The target was an HD domain-containing protein from Actinomycetes, possibly a single domain of the full protein. Its site was a helical surface with a nonpolar patch bordered by charged side chains.

Target sequence: MAMTVDTARDLARTLVGEMGRRWEHVQAVGQRAEELGDCCDLPEHVIVAAWLHDVGYAPPLVSTHLHALDGAQFLSQEGAPDEVVRLVGWHTGAQFEADERGLVAEWSIIPEPQLVGLDALTMIDLSTGPDGAPMVDTARLAEILRRYSEDDPVHRAVERSAPALLAASRRAKDRLGLPQDWPICS

Starting minibinder, 90 residues: GKATFEEVYAFIDKLKEILKNASKTIQEEAELGFDFFILQQKEKGLGYISLSAVKRFKRMILGVPGLNKSEDYPEVVKAFDKFLKKVENN

Here is the predicted structure of the unmutated complex.
């Protein structure tokens, strides 16, 4: 499948465009990635993955309830580029959520993406609140921990992954020449 | 069952000393975890850090990738377990 930014945006709208705040979040992540493509060296495949990162929430795609896995498997079946599939499957600490959900074996079939792209996708996702509003990465993680109960696999995954996610976000900001409080510092 | 922030800061300083020769990546990630934990506890507004919060802090820090394969891992676990027993007795 030819996968451009335009086709990724259209696919994301088709799959999650009716999901309210989820669609607002996805749009903000995708648009911010496009801005970084324009001003910085963000590769097109990372922008594509940003638009597609949450497609696994789409009701027809839900299978395991691990959206990174469900999204990656759908995109693989649709013939999306391998690196896009890997980025979506690994986005924002997916390995930790897979562990908390008992899905490591299923999730582990997705090969690891290139670190530079994964760090960038992590940074952009963490810069964007659940309704698309810009947030500092620590505030975004705190918001998740408040919204999900301590017994929820998402809470436990974020709690365990916070150091790695913050490090990924910091590395991406450094590489792209962005201040550490991006996107708020404008 | 409660720790003061001062006790937790001292404990964090001990963890930094244990990890001083760990890889740069492990040190950087651990320090981001320390800072994030303190931020979360200050936002709770309780004025203390509960035993359950220290247990979750242990899970956060032990989750730093590569730490469980590091030479320093047994000493980090031992330090956490010693601190947890101290907090249990408070």
């Amino acid at each position: 499948m030819a996968m451009t930014v335009d086709t990724a945006r259209d696919l994301a709208r088709t799959l999650v465009g009716e999901m309210g705040r989820r669609w607002e979040h996805v749009q903000a992540v995708g648009q911010r990635a496009e801005e970084l493509g324009d001003c910085c060296d963000l590769p097109e495949h990372v922008i594509v993955a940003a638009w597609l990162h949450d497609v696994g929430y789409a009701p027809p795609l839900v299978s395991t309830h691990l959206h990174a896995l469900d999204g990656a498997q759908f995109l693989s079946q649709e013939g999306a580029p391998d690196e896009v599939v890997r980025l979506v499957g690994w986005h924002t600490g997916a390995q930790f959520e897979a562990d908390e959900r008992g899905l490591v074996a299923e999730w582990s079939i997705i090969p690891e993406p290139q670190l530079v792209g994964l760090d960038a996708l992590t940074m952009i996702d963490l810069s964007t609140g659940p309704d698309g509003a810009p947030m500092v990465d620590t505030a975004r993680l705190a918001e998740i921990l408040r919204r999900y109960s301590e017994d929820d696999p998402v809470h436990r995954a974020v709690e365990r992954s916070a150091p790695a996610l913050l490090a990924a976000s910091r590395r991406a900001k450094d590489r792209l020449g962005l201040p550490q409080d991006w996107p708020i510092c404008s | 069952g409660k720790a003061t922030f001062e006790e937790v800061y001292a404990f964090i300083d001990k963890l930094k000393e244990i990890l001083k020769n760990a890889s740069k990546t492990i040190q950087e990630e651990a320090e981001l975890g320390f800072d994030f934990f303190i931020l979360q506890q200050k936002e709770k507004g309780l004025g203390y850090i509960s035993l359950s919060a220290v247990k979750r802090f242990k899970r956060m820090i032990l989750g730093v990738p590569g730490l469980n394969k590091s030479e320093d891992y047994p000493e980090v676990v031992k330090a956490f377990d010693k601190f947890l027993k101290k907090v249990e007795n408070n």

In the starting design, binder helix 2 laid L32 and F36 across a patch that included target L141, L145 and L166, while binder E43 formed a salt bridge with target R146. From binder helix 3, R56 and R59 paired with target E159, and M60 rested on target P163. All structures and outcomes here were predicted by computation, and none was measured in the laboratory. Each step was compared with its parent, the best design up to that point.

Step 1 introduced G33F in binder helix 2, and predicted binding was greatly reduced. Glycine had only grazed target P163, and the phenylalanine variant could not be placed reliably on the target. The helix probably passed too close to the proline to admit an aromatic ring.

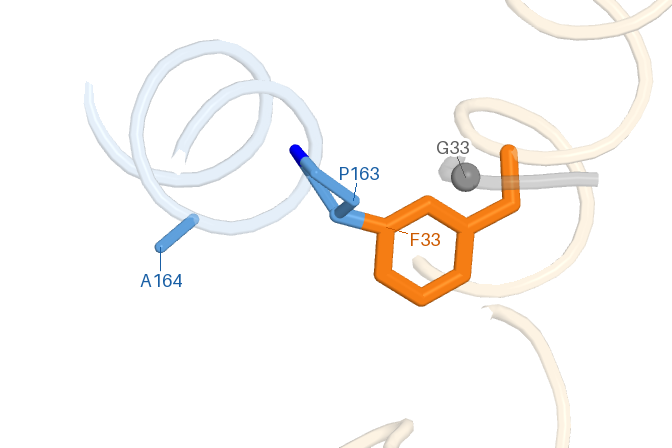
Binder G33F near target P163 and A164, with the old side chain gray, the new one orange and target residues blue. Throughout, dashed lines are the polar contacts of just the one model drawn; only those that persist from model to model count as bonds in the text.

Step 2 combined R59Q and M60L in helix 3 and sharply reduced predicted binding. Glutamine gave up the salt bridge to target E159, although it also removed a positive charge near target R156. Leucine still lay against target P163, while binder Q40 lost contact with target A142. The missing charge pair was a plausible cause, but neither substitution was tested alone.

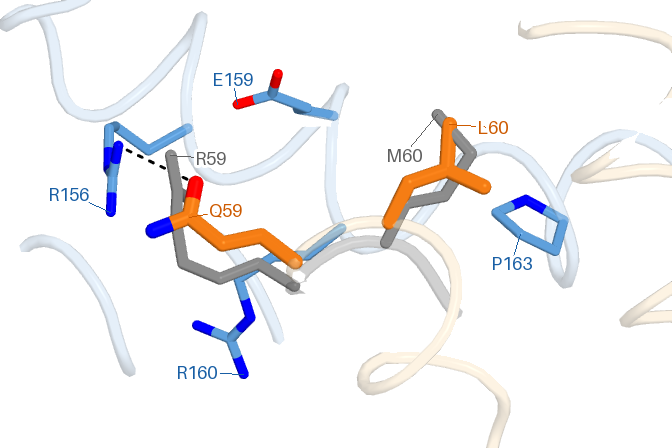
Binder R59Q and M60L with target R156, E159, R160 and P163.

With L32H and M60I in step 3, predicted binding was again much reduced. In the parent, binder L32 had covered target L166 and A167, and binder M60 had covered target P163. The variant had no dependable binding arrangement. A polar ring on a nonpolar surface, a β-branched replacement for flexible methionine, or both could have been responsible.

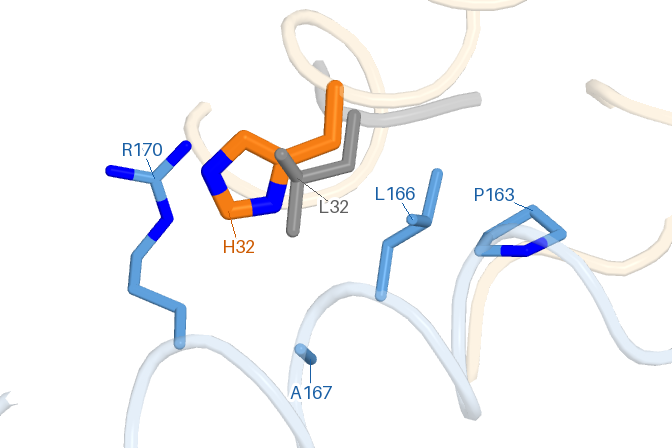
Binder L32H with target P163, L166, A167 and R170.

Step 4 made Q40L in helix 2, which improved predicted binding. Glutamine had contacted target A142, whereas leucine reached both A142 and L145, probably extending the hydrophobic surface next to binder F36. Elsewhere, binder R56 gained a hydrogen bond to target H155. This variant became the parent.

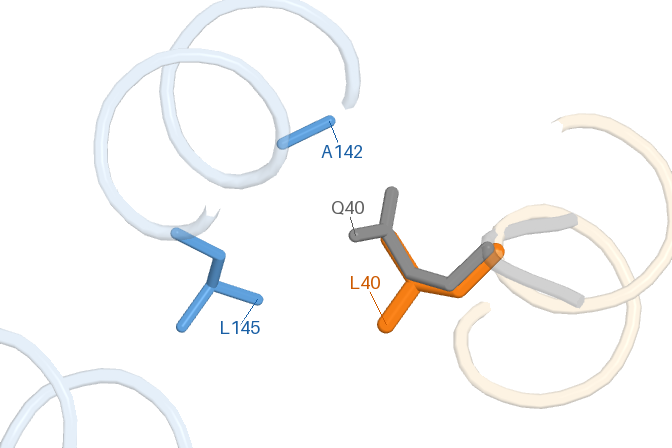
Binder Q40L beside target A142 and L145.

In step 5, M60E reduced predicted binding by a wide margin. Glutamate kept the contact with target P163 but also lay against target E159, and binder R56 lost its hydrogen bond to target H155. Placing a carboxylate against a nonpolar ring and beside another acid was probably costly.

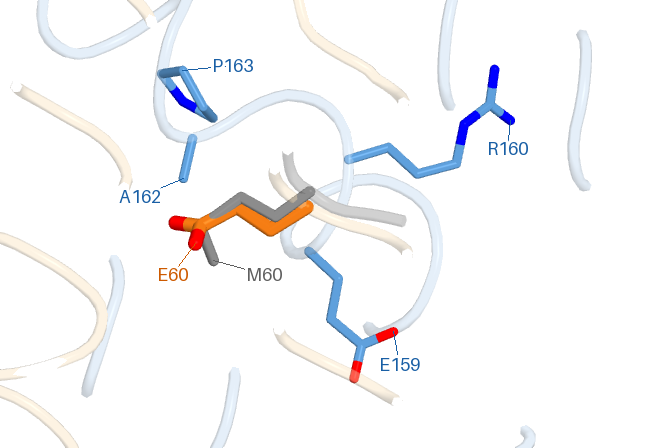
Binder M60E among target E159, R160, A162 and P163.

The helix 2 substitution F36K, in step 6, greatly reduced predicted binding. Phenylalanine had nestled among target T138, L141, L145, A162 and L166, and with lysine no reliable complex was obtained. A slender, charged chain presumably could not replace the ring in this largely hydrophobic hollow.

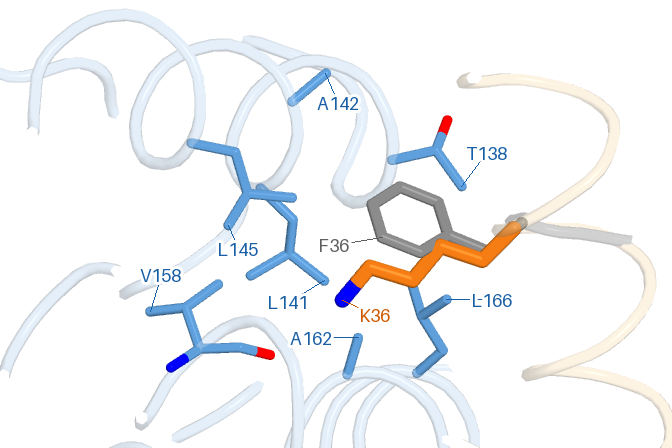
Binder F36K, laid onto the parent's pose, with target T138, L141, L145, A162 and L166.

Step 7 tested L32W, and predicted binding was reduced. Tryptophan retained leucine's contacts with target L166 and A167 and added one with target R170. The contacts alone did not explain the decline, although the bulkier ring may have fitted less comfortably.

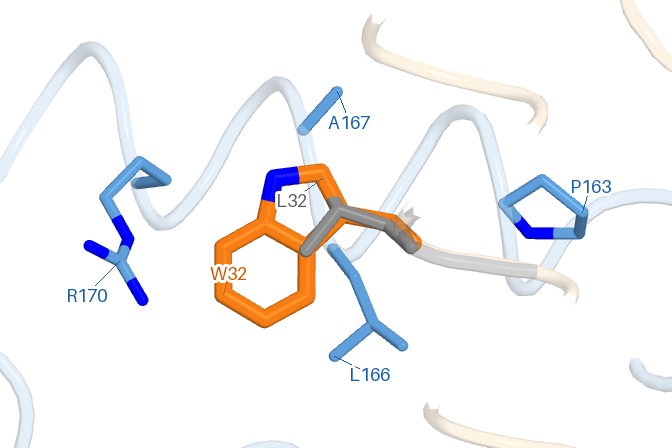
Binder L32W facing target P163, L166, A167 and R170.

Step 8 paired E29N in helix 2 with R56S in helix 3, and predicted binding improved. Binder E29 had lain against target P163, A164 and A167 and formed a salt bridge with target R171; asparagine only skimmed the first three. Serine exchanged arginine's salt bridges to target E150 and E159, and its hydrogen bond to H155, for a hydrogen bond to E159. Binder R59 now also lay against that glutamate. Shorter side chains may have let the interface settle, but the gain despite lost salt bridges could not be assigned to either substitution. Both were carried forward.

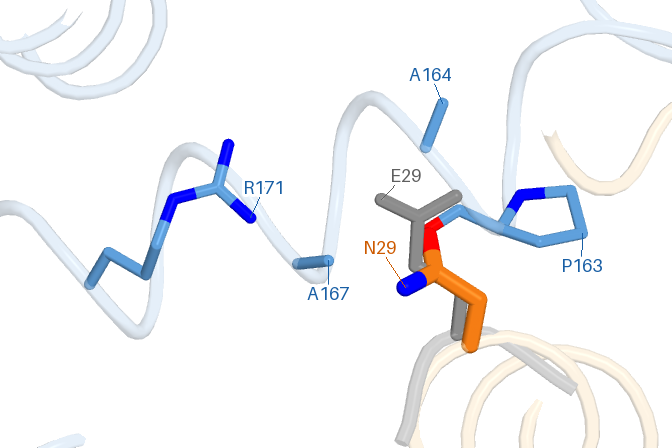
Binder E29N with target P163, A164, A167 and R171.

In step 9, S23P left predicted binding essentially unchanged. Neither serine nor proline made lasting contact with the target from this binder loop, and the substitution was not kept.

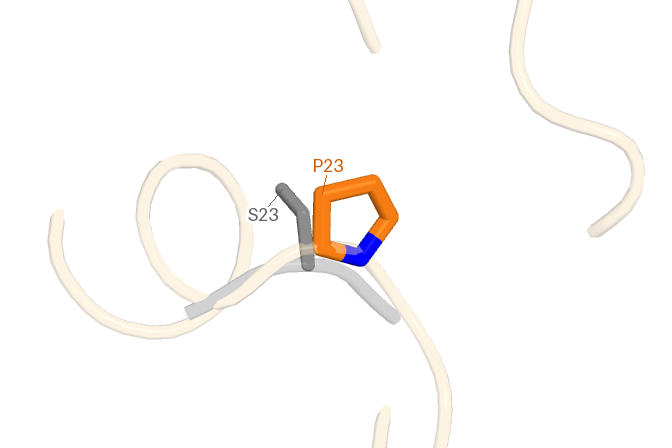
Binder S23P, with no target residue near enough to be drawn.

Step 10 made L40I, with little change in predicted binding. Isoleucine kept the contact with target A142 but lost that with L145, while binder F36 gained one with target A142. The small rearrangement may have offset the loss, and the parent retained leucine.

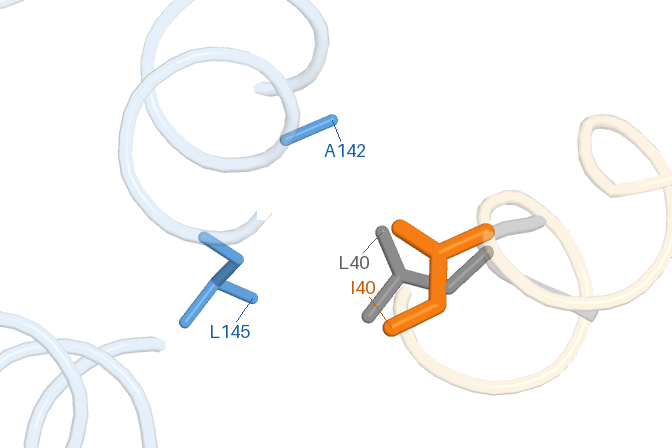
Binder L40I beside target A142 and L145.

Together, L40M and S56Y strongly reduced predicted binding in step 11. Methionine left target A142 and only brushed L145, and tyrosine leaned on target E159 without serine's hydrogen bond. Binder F36 and L39 gained contacts with target A142 and T138, respectively, but the salt bridge from binder E43 to target R146 disappeared. The pattern suggested a shift of helix 2, which either substitution might have caused.

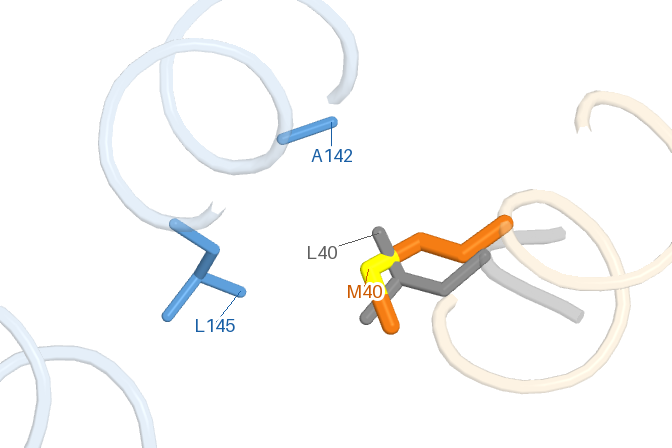
Binder L40M near target A142 and L145.

Step 12 introduced G33A and reduced predicted binding. Alanine pressed against target P163, which glycine had hardly touched. Taken with the larger loss for phenylalanine, this implied that even a methyl group hindered the close approach of the helices.

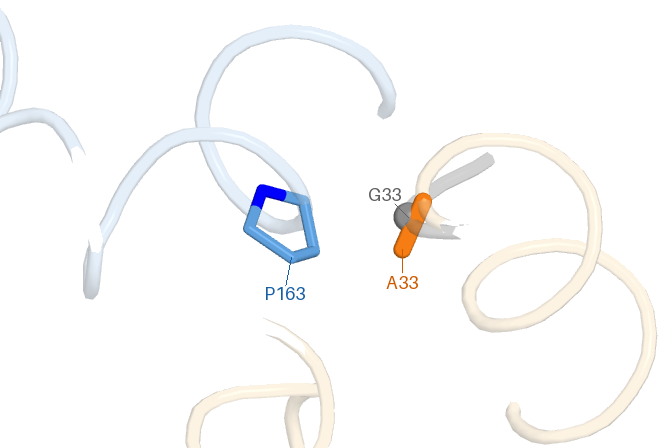
Binder G33A opposite target P163.

After M60N in step 13, predicted binding was greatly reduced. Asparagine stayed on target P163 and added a hydrogen bond to the backbone of target E159, but binder R59 no longer lay against that residue. Binder F36 and L39 gained the same contacts as in step 11. The new hydrogen bond apparently did not make up for methionine's long nonpolar chain.

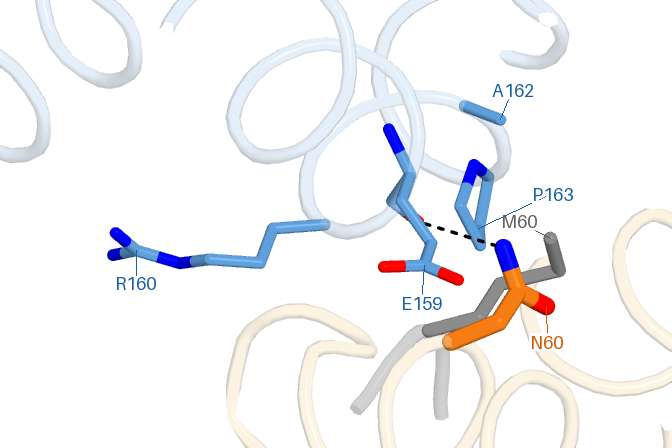
Binder M60N among target E159, R160, A162 and P163.

Step 14, N29M, left predicted binding about the same. Methionine made fuller contact with target P163 and A164 than asparagine had, suggesting that extra packing here contributed little. The parent was retained.

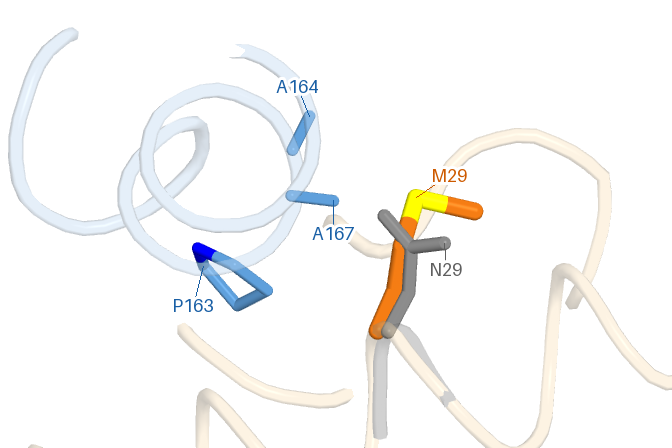
Binder N29M with target P163, A164 and A167.

Step 15 combined L40E with R59H, and predicted binding was much reduced. Glutamate lost leucine's contact with target A142 and scarcely reached L145. Histidine remained against target E159, with a hydrogen bond in place of the salt bridge. Binder F36 and L39 again picked up target A142 and T138. Both a charge at the nonpolar patch and the lost ion pair could have contributed.

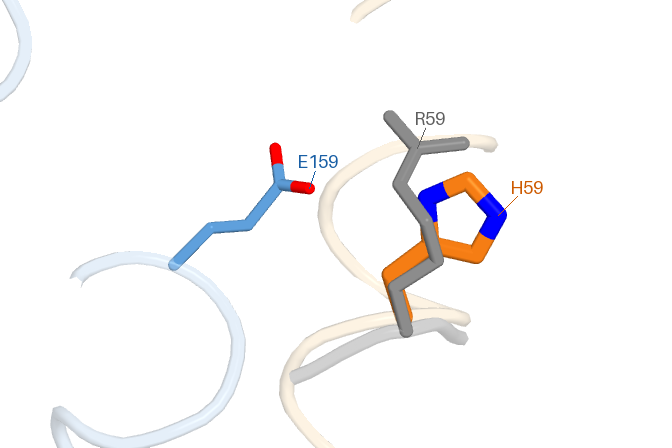
Binder R59H next to target E159.

In step 16, N29V and the helix 3 substitution G63D left predicted binding roughly unchanged. Valine rested on target P163, which asparagine had skimmed. Aspartate contacted target F96 and R160 more fully than glycine and formed a salt bridge with R160, while binder R59 lost its packing against target E159. Gains and losses may have cancelled, and neither substitution was kept.

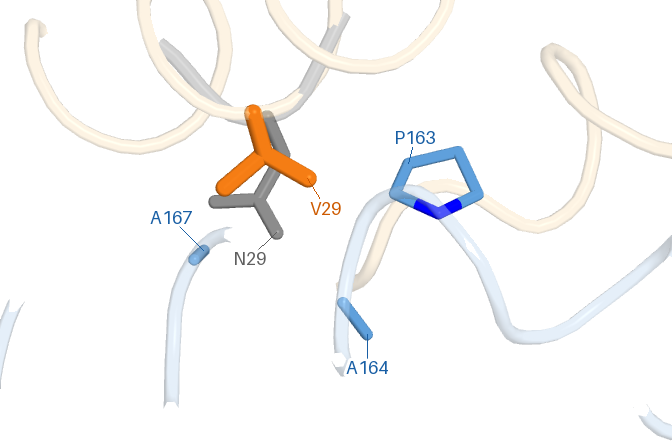
Binder N29V near target P163, A164 and A167.

Step 17 introduced S56H, and predicted binding was effectively unchanged. Where serine had hydrogen-bonded to target E159, histidine touched and hydrogen-bonded to both E150 and E159. Binder R59 gained a salt bridge with target E100 but also came against the like-charged target R160, possibly offsetting the benefit. Serine was retained.

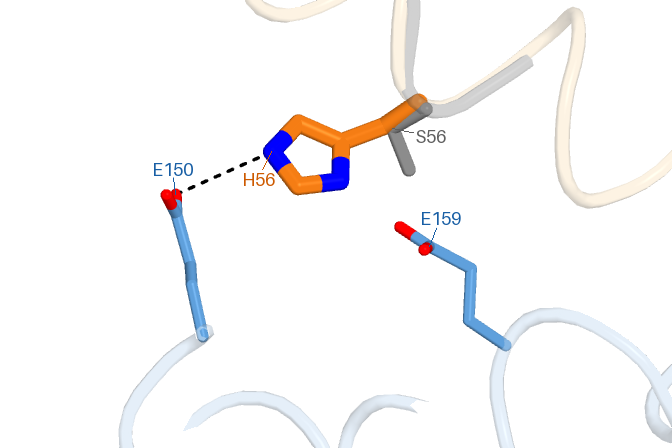
Binder S56H with target E150 and E159.

The best design overall was that of step 8, carrying E29N, Q40L and R56S. Its predicted binding was greatly improved over the start, and its interface was modelled with confidence.

Final sequence: GKATFEEVYAFIDKLKEILKNASKTIQENAELGFDFFILLQKEKGLGYISLSAVKSFKRMILGVPGLNKSEDYPEVVKAFDKFLKKVENN

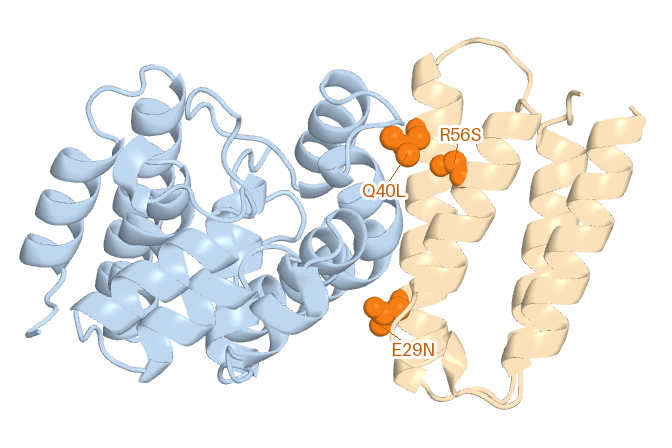
The whole final complex, with the target pale blue, the binder pale orange and side chains that differ from the start as orange spheres.

Against this target, the predictions favored a nonpolar face on binder helix 2: L32 on target L166 and A167, F36 in the hollow around target L141 and L145, and leucine or isoleucine at position 40 by target A142. Glycine was preferred at binder position 33 and methionine at 60, both facing target P163, although leucine and isoleucine at 60 were tested only alongside other substitutions. Around this core, the best design kept salt bridges from binder E43 to target R146 and from binder R59 to target E159. Binder positions 23 and 29 tolerated change, and position 56 accepted either serine or histidine as a hydrogen-bonding partner. The predictions argued against added bulk at binder positions 32 and 33, lysine at 36, and acidic or polar residues at 60, and, less certainly, against a charge at 40 or replacement of R59.